Engineer: How does a nanobody grip a site where leucines and prolines lie among charged side chains and exposed loop backbone? The target is a DUF2281 domain-containing protein from Dyella, possibly a single domain of it.

Target sequence: MDQDALYTKAVRLREILNDLSPSSEAAQTLLAAIGPLLERAISREVSAPLERHMPGGHMVWVEESLRDFPELEEAYAQFQNEILGGR

Starting nanobody: QVQLAETGGGLVQPGGARTLSCAASESIIRYYTLGWYRQAPGKPRELVAEIDVFGGTYYGDSLKGRFTISRDNAANTVNLQMNNLAPEDTALYYCNAFRWTIDGVEDYWGQGTQVTVSS

A model of the two together, with the target as the first chain:
């Protein structure tokens, strides 16, 4: 797990979620669920690969209006792939 | 301390059905990842079912589609429907609530409810 890459991907995902939250209940829910994890990643406090599933995965994109925002889907996938990587 | 209260356990005949229920506060039921785990004597605790905040569900490999987890926001419960029960399903069933926090995780467990499947 690359701490600089994790930081960059966490900042990007937080920015997108903050931009979308005023107009998307799904973005608000995702931000509430993973926001603390993003802040820990930004503070470089995530020292081990994630042991639990991140919420929703691609089902959020298929079944919610968020599929109209491919930048969010990509940022989520990049962050998820990074935080599931090795230490 | 977060309060998770399991109900619905008891003695069940083989082939029978049972619904377990876990009551918690509105905020726990709405905003946490919720799950059911089980532990038989002398065995490790294992995942039975998990439901995330978007309704995505995950099940333990050994359940063969017999169990269904659901969240009931109106009743403030997470429920486990168990069908076609067999003696190997005898265990203590625990409710779990999980989320990430700025300092780590919140990972809360109920006291457990016993399900016993016997002839």
């Amino acid at each position: 797990m690359d701490q600089d890459a994790l930081y960059t991907k966490a900042v990007r995902l937080r920015e997108i979620l903050n931009d979308l939250s005023p107009s998307s209940e799904a973005a608000q829910t995702l931000l509430a669920a993973i926001g603390p994890l993003l802040e820990r990643a930004i503070s470089r406090e995530v020292s081990a690969p994630l042991e639990r599933h991140m919420p929703g995965g691609h089902m959020v994109w298929v079944e919610e209006s968020l599929r109209d925002f491919p930048e969010l889907e990509e940022a989520y996938a990049q962050f998820q792939n990074e935080i599931l990587g090795g230490r | 301390q977060v309060q998770l209260a399991e109900t619905g356990g008891g003695l069940v005949q083989p082939g029978g059905a049972r619904t377990l229920s876990c009551a918690a506060s509105e905020s726990i039921i709405r905003y946490y990842t919720l799950g059911w785990y089980r532990q038989a004597p002398g065995k490790p605790r294992e995942l039975v079912a998990e439901i995330d905040v978007f309704g995505g569900t995950y099940y333990g490999d050994s359940l063969k589609g017999r169990f269904t987890i659901s969240r009931d926001n109106a009743a403030n419960t997470v429920n486990l429907q168990m069908n076609n029960l067999a003696p190997e399903d005898t265990a203590l069933y625990y409710c779990n609530a999980f989320r990430w926090t700025i300092d780590g995780v919140e990972d809360y467990w109920g006291q457990g409810t016993q399900v016993t499947v016997s002839s």

Analyst: It has to cover the greasy surface while offering partners to the polar groups it buries. All structures and binding outcomes here are computed predictions, not measurements. Numbering runs sequentially along each chain, without an antibody scheme, and each mutant is compared with the baseline, the best design so far.

Engineer: What does aspartate do in place of the binder's Glu50, in CDR2?

Analyst: Predicted binding is about the same, so glutamate stays. The shorter acid trades a salt bridge with target Arg52 for a hydrogen bond and packing with target His53, while binder Val53 leaves target Thr29. These changes may offset one another.

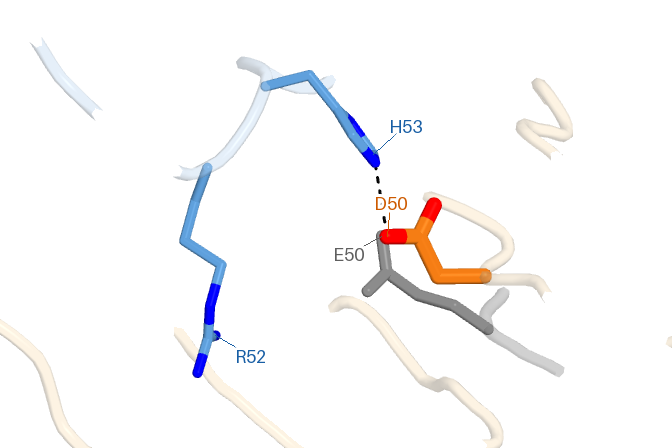
Aspartate (orange) in place of Glu50 (gray), with target Arg52 and His53 in blue. These views use one predicted model apiece and draw its polar contacts as dashes; some don't hold up in repeat predictions, and the text doesn't count them.

Engineer: And leucine in place of Asp52 in CDR2, with tyrosine in place of Phe98 in CDR3?

Analyst: That is a large predicted loss, and neither is kept. In the baseline, Asp52 rests on target Pro55 and hydrogen-bonds to the Gly56 backbone, while Phe98 lies against target Arg52. The mutant has no reliable pose. Leucine cannot make that hydrogen bond, but either substitution could be responsible.

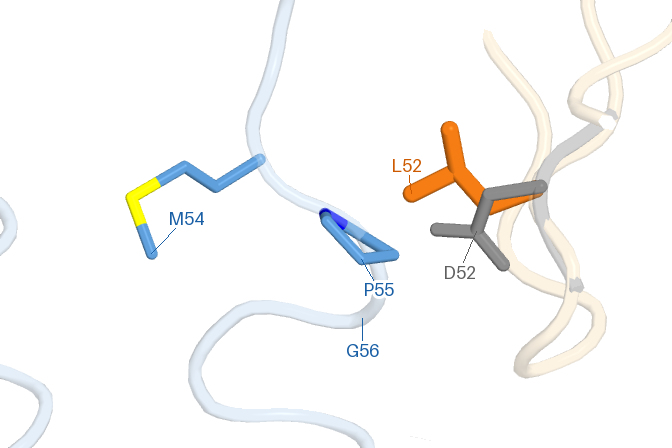
Leucine in place of Asp52, overlaid on the baseline pose beside target Met54, Pro55 and Gly56.

Engineer: What about asparagine in place of both Phe54 in CDR2 and Asp107 in CDR3?

Analyst: The mutant is far less likely to bind, by the model, and is dropped. Phe54 covers target Thr29, Leu30, Pro55, Gly56 and Val60, and Asp107 forms a salt bridge with target Arg52. No trustworthy complex emerges, perhaps for want of the hydrophobic ring, the charge or both.

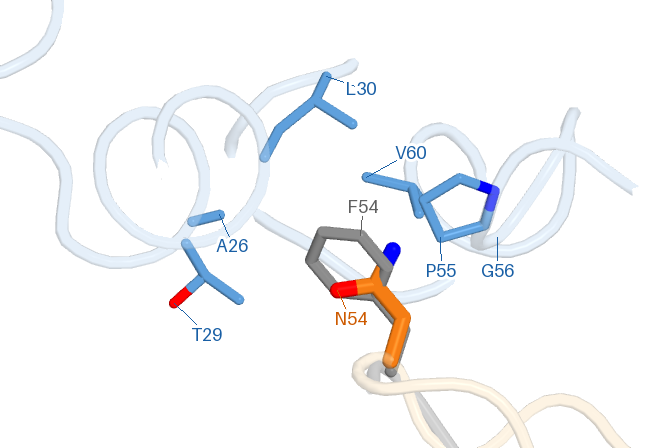
Asparagine in place of Phe54, overlaid on the baseline pose near target Thr29, Leu30, Pro55 and Val60.

Engineer: How does valine fare in place of Thr101, in CDR3?

Analyst: It gives a predicted gain and becomes the baseline. Threonine only grazes target Pro36 and Arg40, whereas Val101 makes a backbone hydrogen bond to Arg40, as does binder Gly104. Binder Trp100 also picks up target Glu51, and binder Ile102 reaches Pro36. Since the new bonds involve backbone, exchanging a hydroxyl for a methyl probably acts by repositioning the loop.

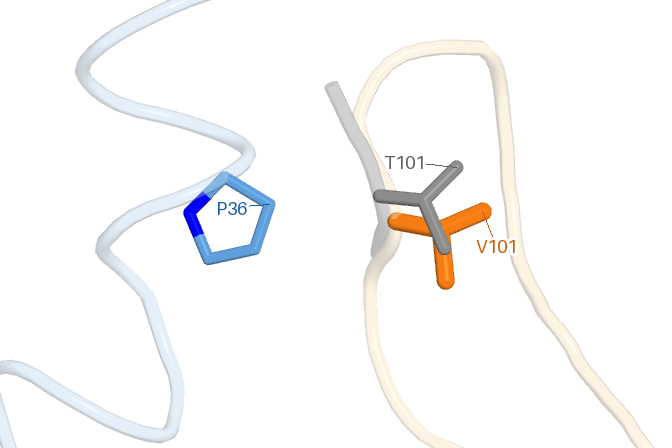
Valine in place of Thr101, beside target Pro36.

Engineer: Next door, what about leucine in place of Ile102?

Analyst: The prediction hardly moves, and isoleucine stays. Leucine keeps the packing against target Glu39 and the backbone bond to Arg40 but loses Pro36, and binder Val105 parts from target Arg52. Those lost contacts seem to count for little.

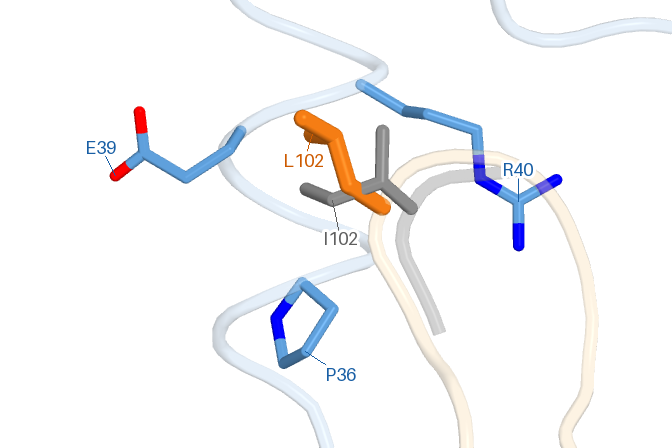
Leucine in place of Ile102, with target Pro36, Glu39 and Arg40.

Engineer: And valine in place of Asn96, at the start of CDR3?

Analyst: A large predicted loss follows, so asparagine remains. Asn96 hydrogen-bonds to target Arg52, and with valine the model cannot place the binder with confidence. The arginine may need a polar partner here, which valine's side chain cannot supply.

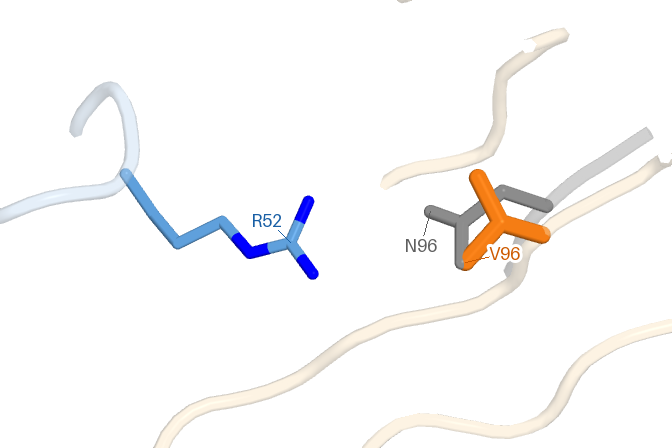
Valine in place of Asn96, near target Arg52.

Engineer: What happens with lysine in place of Tyr58, in CDR2?

Analyst: Modelled binding is essentially level, and the baseline stands. Both residues lean on target His53, so lysine's methylene chain can apparently stand in for the ring.

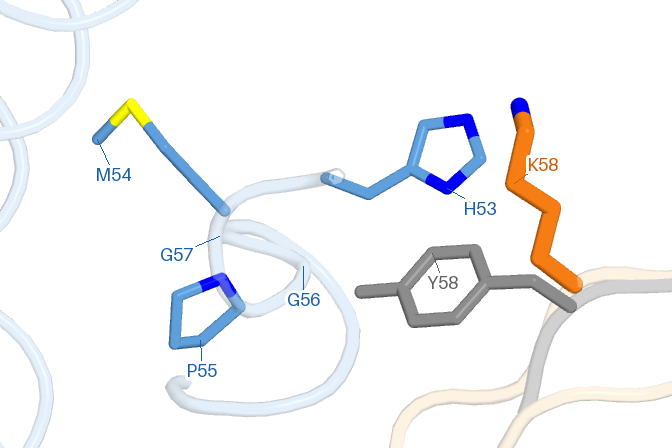
Lysine in place of Tyr58, along the target loop from His53 to Gly57.

Engineer: And isoleucine in place of Val105, in CDR3?

Analyst: There is no real predicted change, so valine stays. Valine touches target Glu51 and Arg52, while isoleucine keeps only Arg52, and binder Ile102 slips off target Pro36. The extra carbon seems to buy nothing.

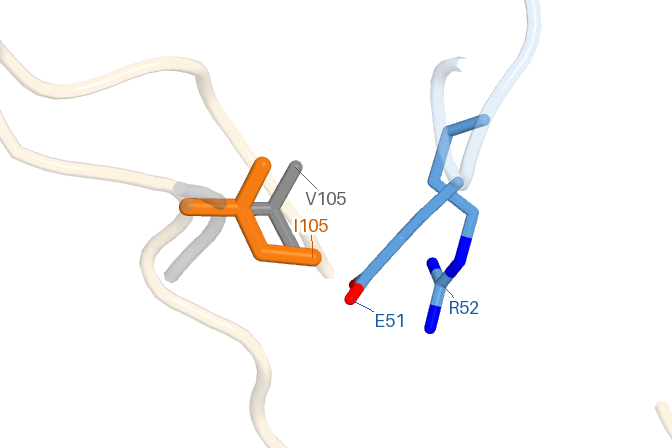
Isoleucine in place of Val105, with target Glu51 and Arg52.

Engineer: Still in CDR3, what about lysine in place of Trp100 and glutamine in place of Val105?

Analyst: By the model, binding becomes much less likely, and both are discarded. Trp100 spans target Leu37, Arg40, Leu50, Glu51 and Arg52, and Val105 shares the last two. The mutant's placement is uncertain. A positive charge among leucines and arginines is plausibly unfavorable, though glutamine may contribute too.

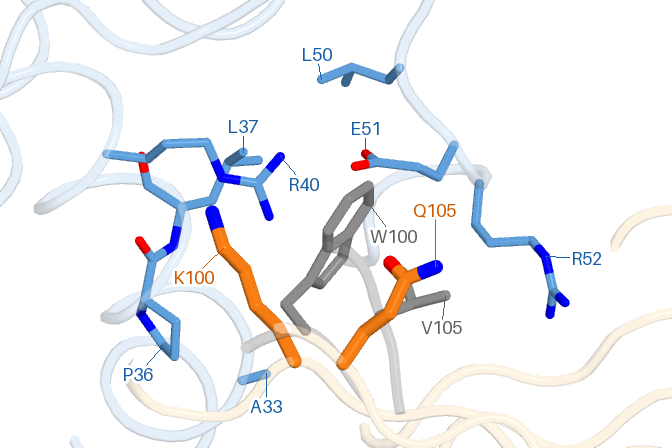
Lysine in place of Trp100 and glutamine in place of Val105, overlaid on the baseline pose near target Leu37, Arg40, Leu50 and Arg52.

Engineer: How about serine in place of Phe98, together with leucine in place of Ile102?

Analyst: The pair brings a large predicted loss and is set aside. The baseline has Phe98 against target Arg52 and Ile102 against target Pro36 and Glu39, but the mutant gives no dependable pose to compare. Leucine alone is tolerated, which points to serine, probably because it leaves the arginine without an aromatic ring to lie on.

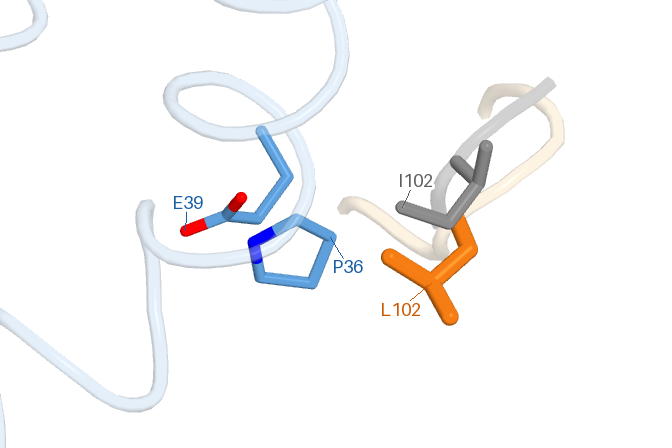
Leucine in place of Ile102, near target Pro36 and Glu39.

Engineer: What does phenylalanine do in place of Trp100?

Analyst: This mutant is more likely to bind, by the model, and is the new baseline. The smaller ring keeps target Leu37, Leu50 and Arg52, gives up Arg40 and Glu51, and adds Pro55. Binder Glu50 gains packing with target His53. Meanwhile binder Val53 loses target Thr29, and binder Val101 and Gly104 lose their backbone bonds to Arg40. A better fit in the hydrophobic patch may outweigh those losses.

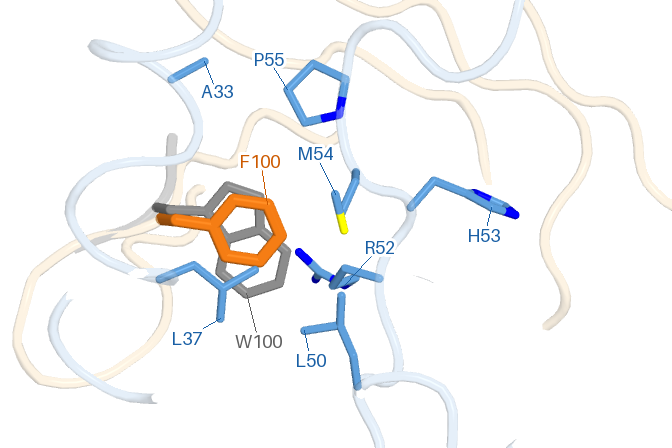
Phenylalanine in place of Trp100, among target Leu37, Leu50, Arg52 and Pro55.

Engineer: Back in CDR2, what about leucine in place of Asp52 with histidine in place of Tyr58?

Analyst: Predicted binding falls sharply, so neither is carried forward. With no credible pose, the fate of Asp52's contacts with target Pro55 and Gly56, and of Tyr58's with target His53, is unclear. Both mutants containing Leu52 do poorly, which casts suspicion on it.

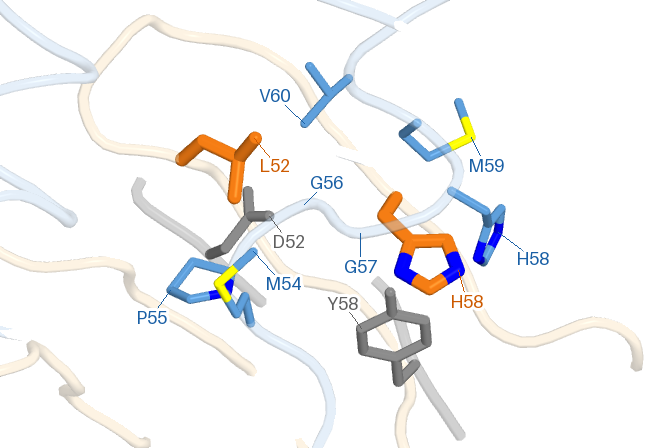
Leucine in place of Asp52 and histidine in place of Tyr58, by the target stretch from Met54 to Val60.

Engineer: And tyrosine in place of Phe54, with arginine in place of Asn96?

Analyst: That is also a large predicted loss, and the baseline holds. Phe54 nestles around target Leu30, Pro55 and Val60, while Asn96 now only brushes target Arg52. The mutant cannot be positioned reliably. Tyrosine might bury an unpaired hydroxyl, and arginine might crowd or repel Arg52, but their effects cannot be separated.

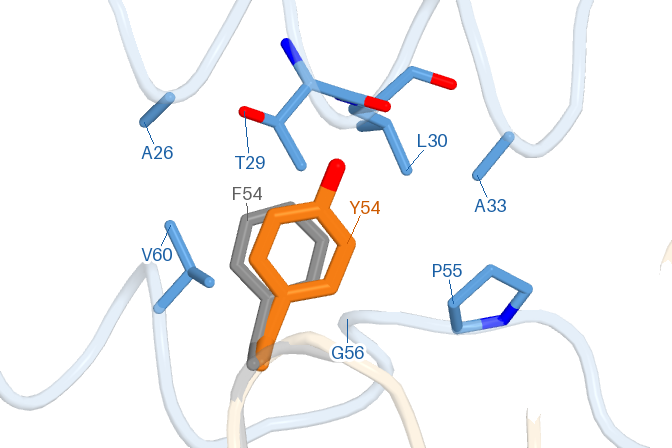
Tyrosine in place of Phe54, overlaid on the baseline pose among target Thr29, Leu30, Pro55 and Val60.

Engineer: What does histidine in place of Tyr58 do alone?

Analyst: It is about neutral in the model, and tyrosine stays. Either ring rests against target His53. That suggests Leu52 drives the loss when the two are paired, perhaps by removing the hydrogen bond to target Gly56.

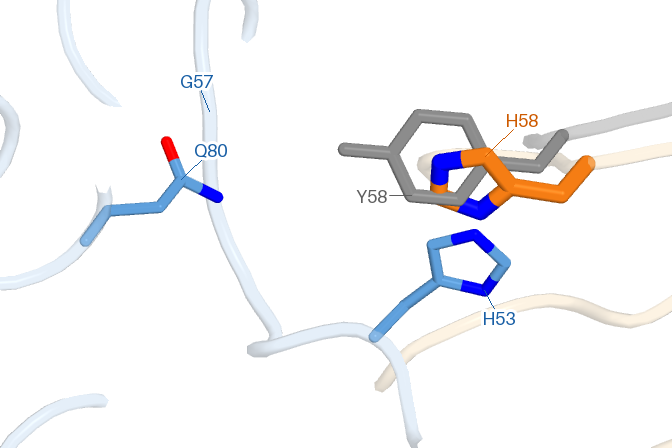
Histidine in place of Tyr58, with target His53, Gly57 and Gln80.

Engineer: How about isoleucine in place of Val53 in CDR2, and glutamate in place of Asp103 in CDR3?

Analyst: Together they yield a predicted gain, and both enter the baseline. Valine only skims target Thr29 and Pro55, whereas the longer isoleucine settles against Thr29. Either acid at 103 scarcely reaches target Arg40. The added packing is a plausible cause, but neither substitution is tested alone.

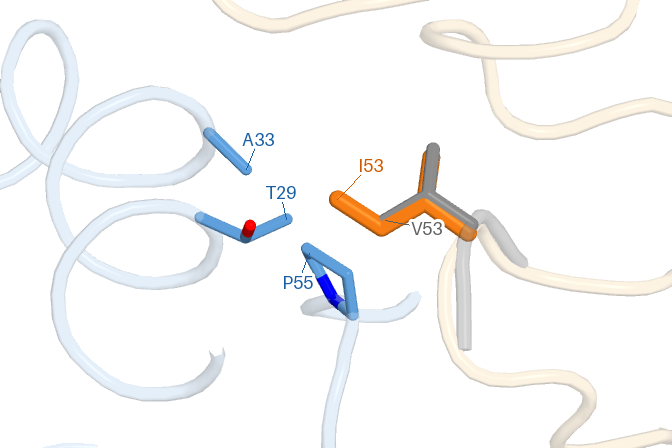
Isoleucine in place of Val53, with target Thr29, Ala33 and Pro55.

Engineer: On that baseline, what about histidine in place of Tyr58 plus isoleucine in place of Val105?

Analyst: Expected binding is much the same, so neither is adopted. Tyrosine contacts the target's His53 and His58, and the new histidine keeps only His53. Ile105 presses on target Arg52, which valine only grazes, but binder Phe100 loses that same arginine. It looks like an even exchange.

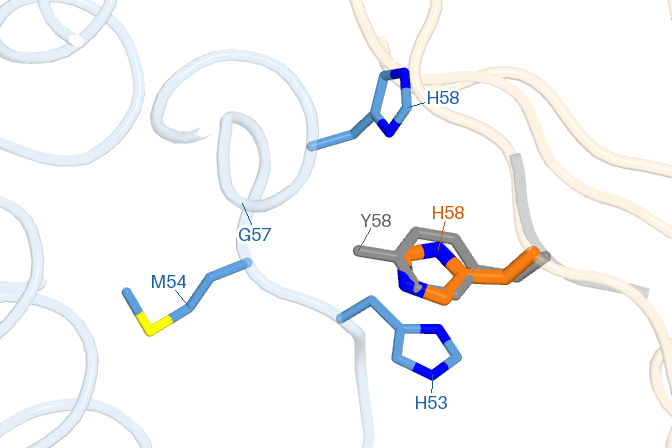
Histidine in place of binder Tyr58, near target His53, Met54, Gly57 and His58.

Engineer: And histidine in place of Tyr58, leaving Val105 as it is?

Analyst: The model again sees little difference, and tyrosine remains. Contact with target His53 survives while that with target His58 goes, so the latter appears dispensable.

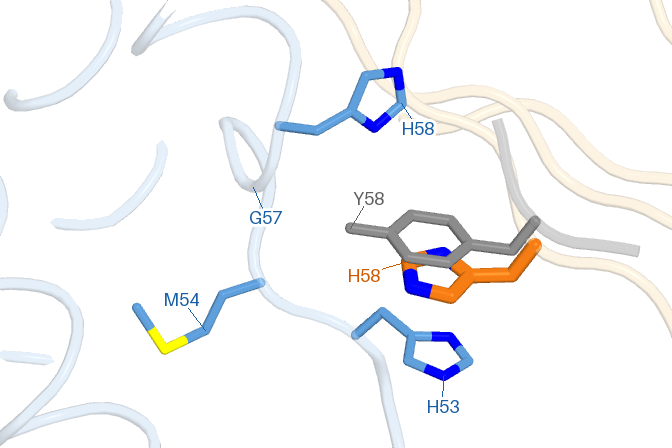
Histidine in place of binder Tyr58, with target His53, Met54, Gly57 and His58.

Engineer: Which design comes out best overall?

Analyst: The one carrying Ile53, Phe100, Val101 and Glu103. It is far more likely to bind than the starting nanobody, by the model, although confidence in its predicted interface is only moderate.

Final sequence: QVQLAETGGGLVQPGGARTLSCAASESIIRYYTLGWYRQAPGKPRELVAEIDIFGGTYYGDSLKGRFTISRDNAANTVNLQMNNLAPEDTALYYCNAFRFVIEGVEDYWGQGTQVTVSS

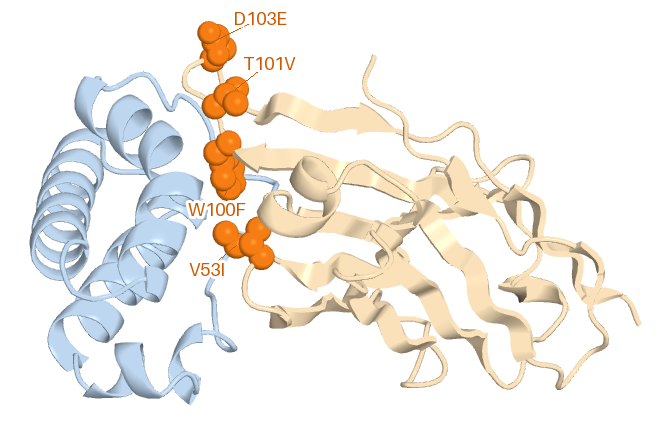
The final complex, with the target pale blue, the binder pale orange and side chains that differ from the start as orange spheres.

Engineer: So what does this target want from a binder?

Analyst: The predictions favor two hydrophobic rings flanking target Pro55: binder Phe54 toward target Leu30 and Val60, and binder Phe100, preferred over tryptophan, toward target Leu37 and Leu50. They also favor surrounding target Arg52 with the binder's aromatic Phe98, polar Asn96 and acidic Asp107, and offering the target's Gly56 backbone a small hydrogen-bonding partner, binder Asp52. Near the target's helices, they prefer valine at binder position 101 and the pairing of Ile53 with Glu103.

Binder positions 50, 58, 102 and 105 each accept modest changes without predicted benefit. The model argues against valine at 96 and, by inference from paired substitutions, leucine at 52 and serine at 98. Asparagine or tyrosine at 54, arginine at 96, tyrosine at 98, lysine at 100, glutamine at 105 and asparagine at 107 also call for caution, though each appears only in a double mutant.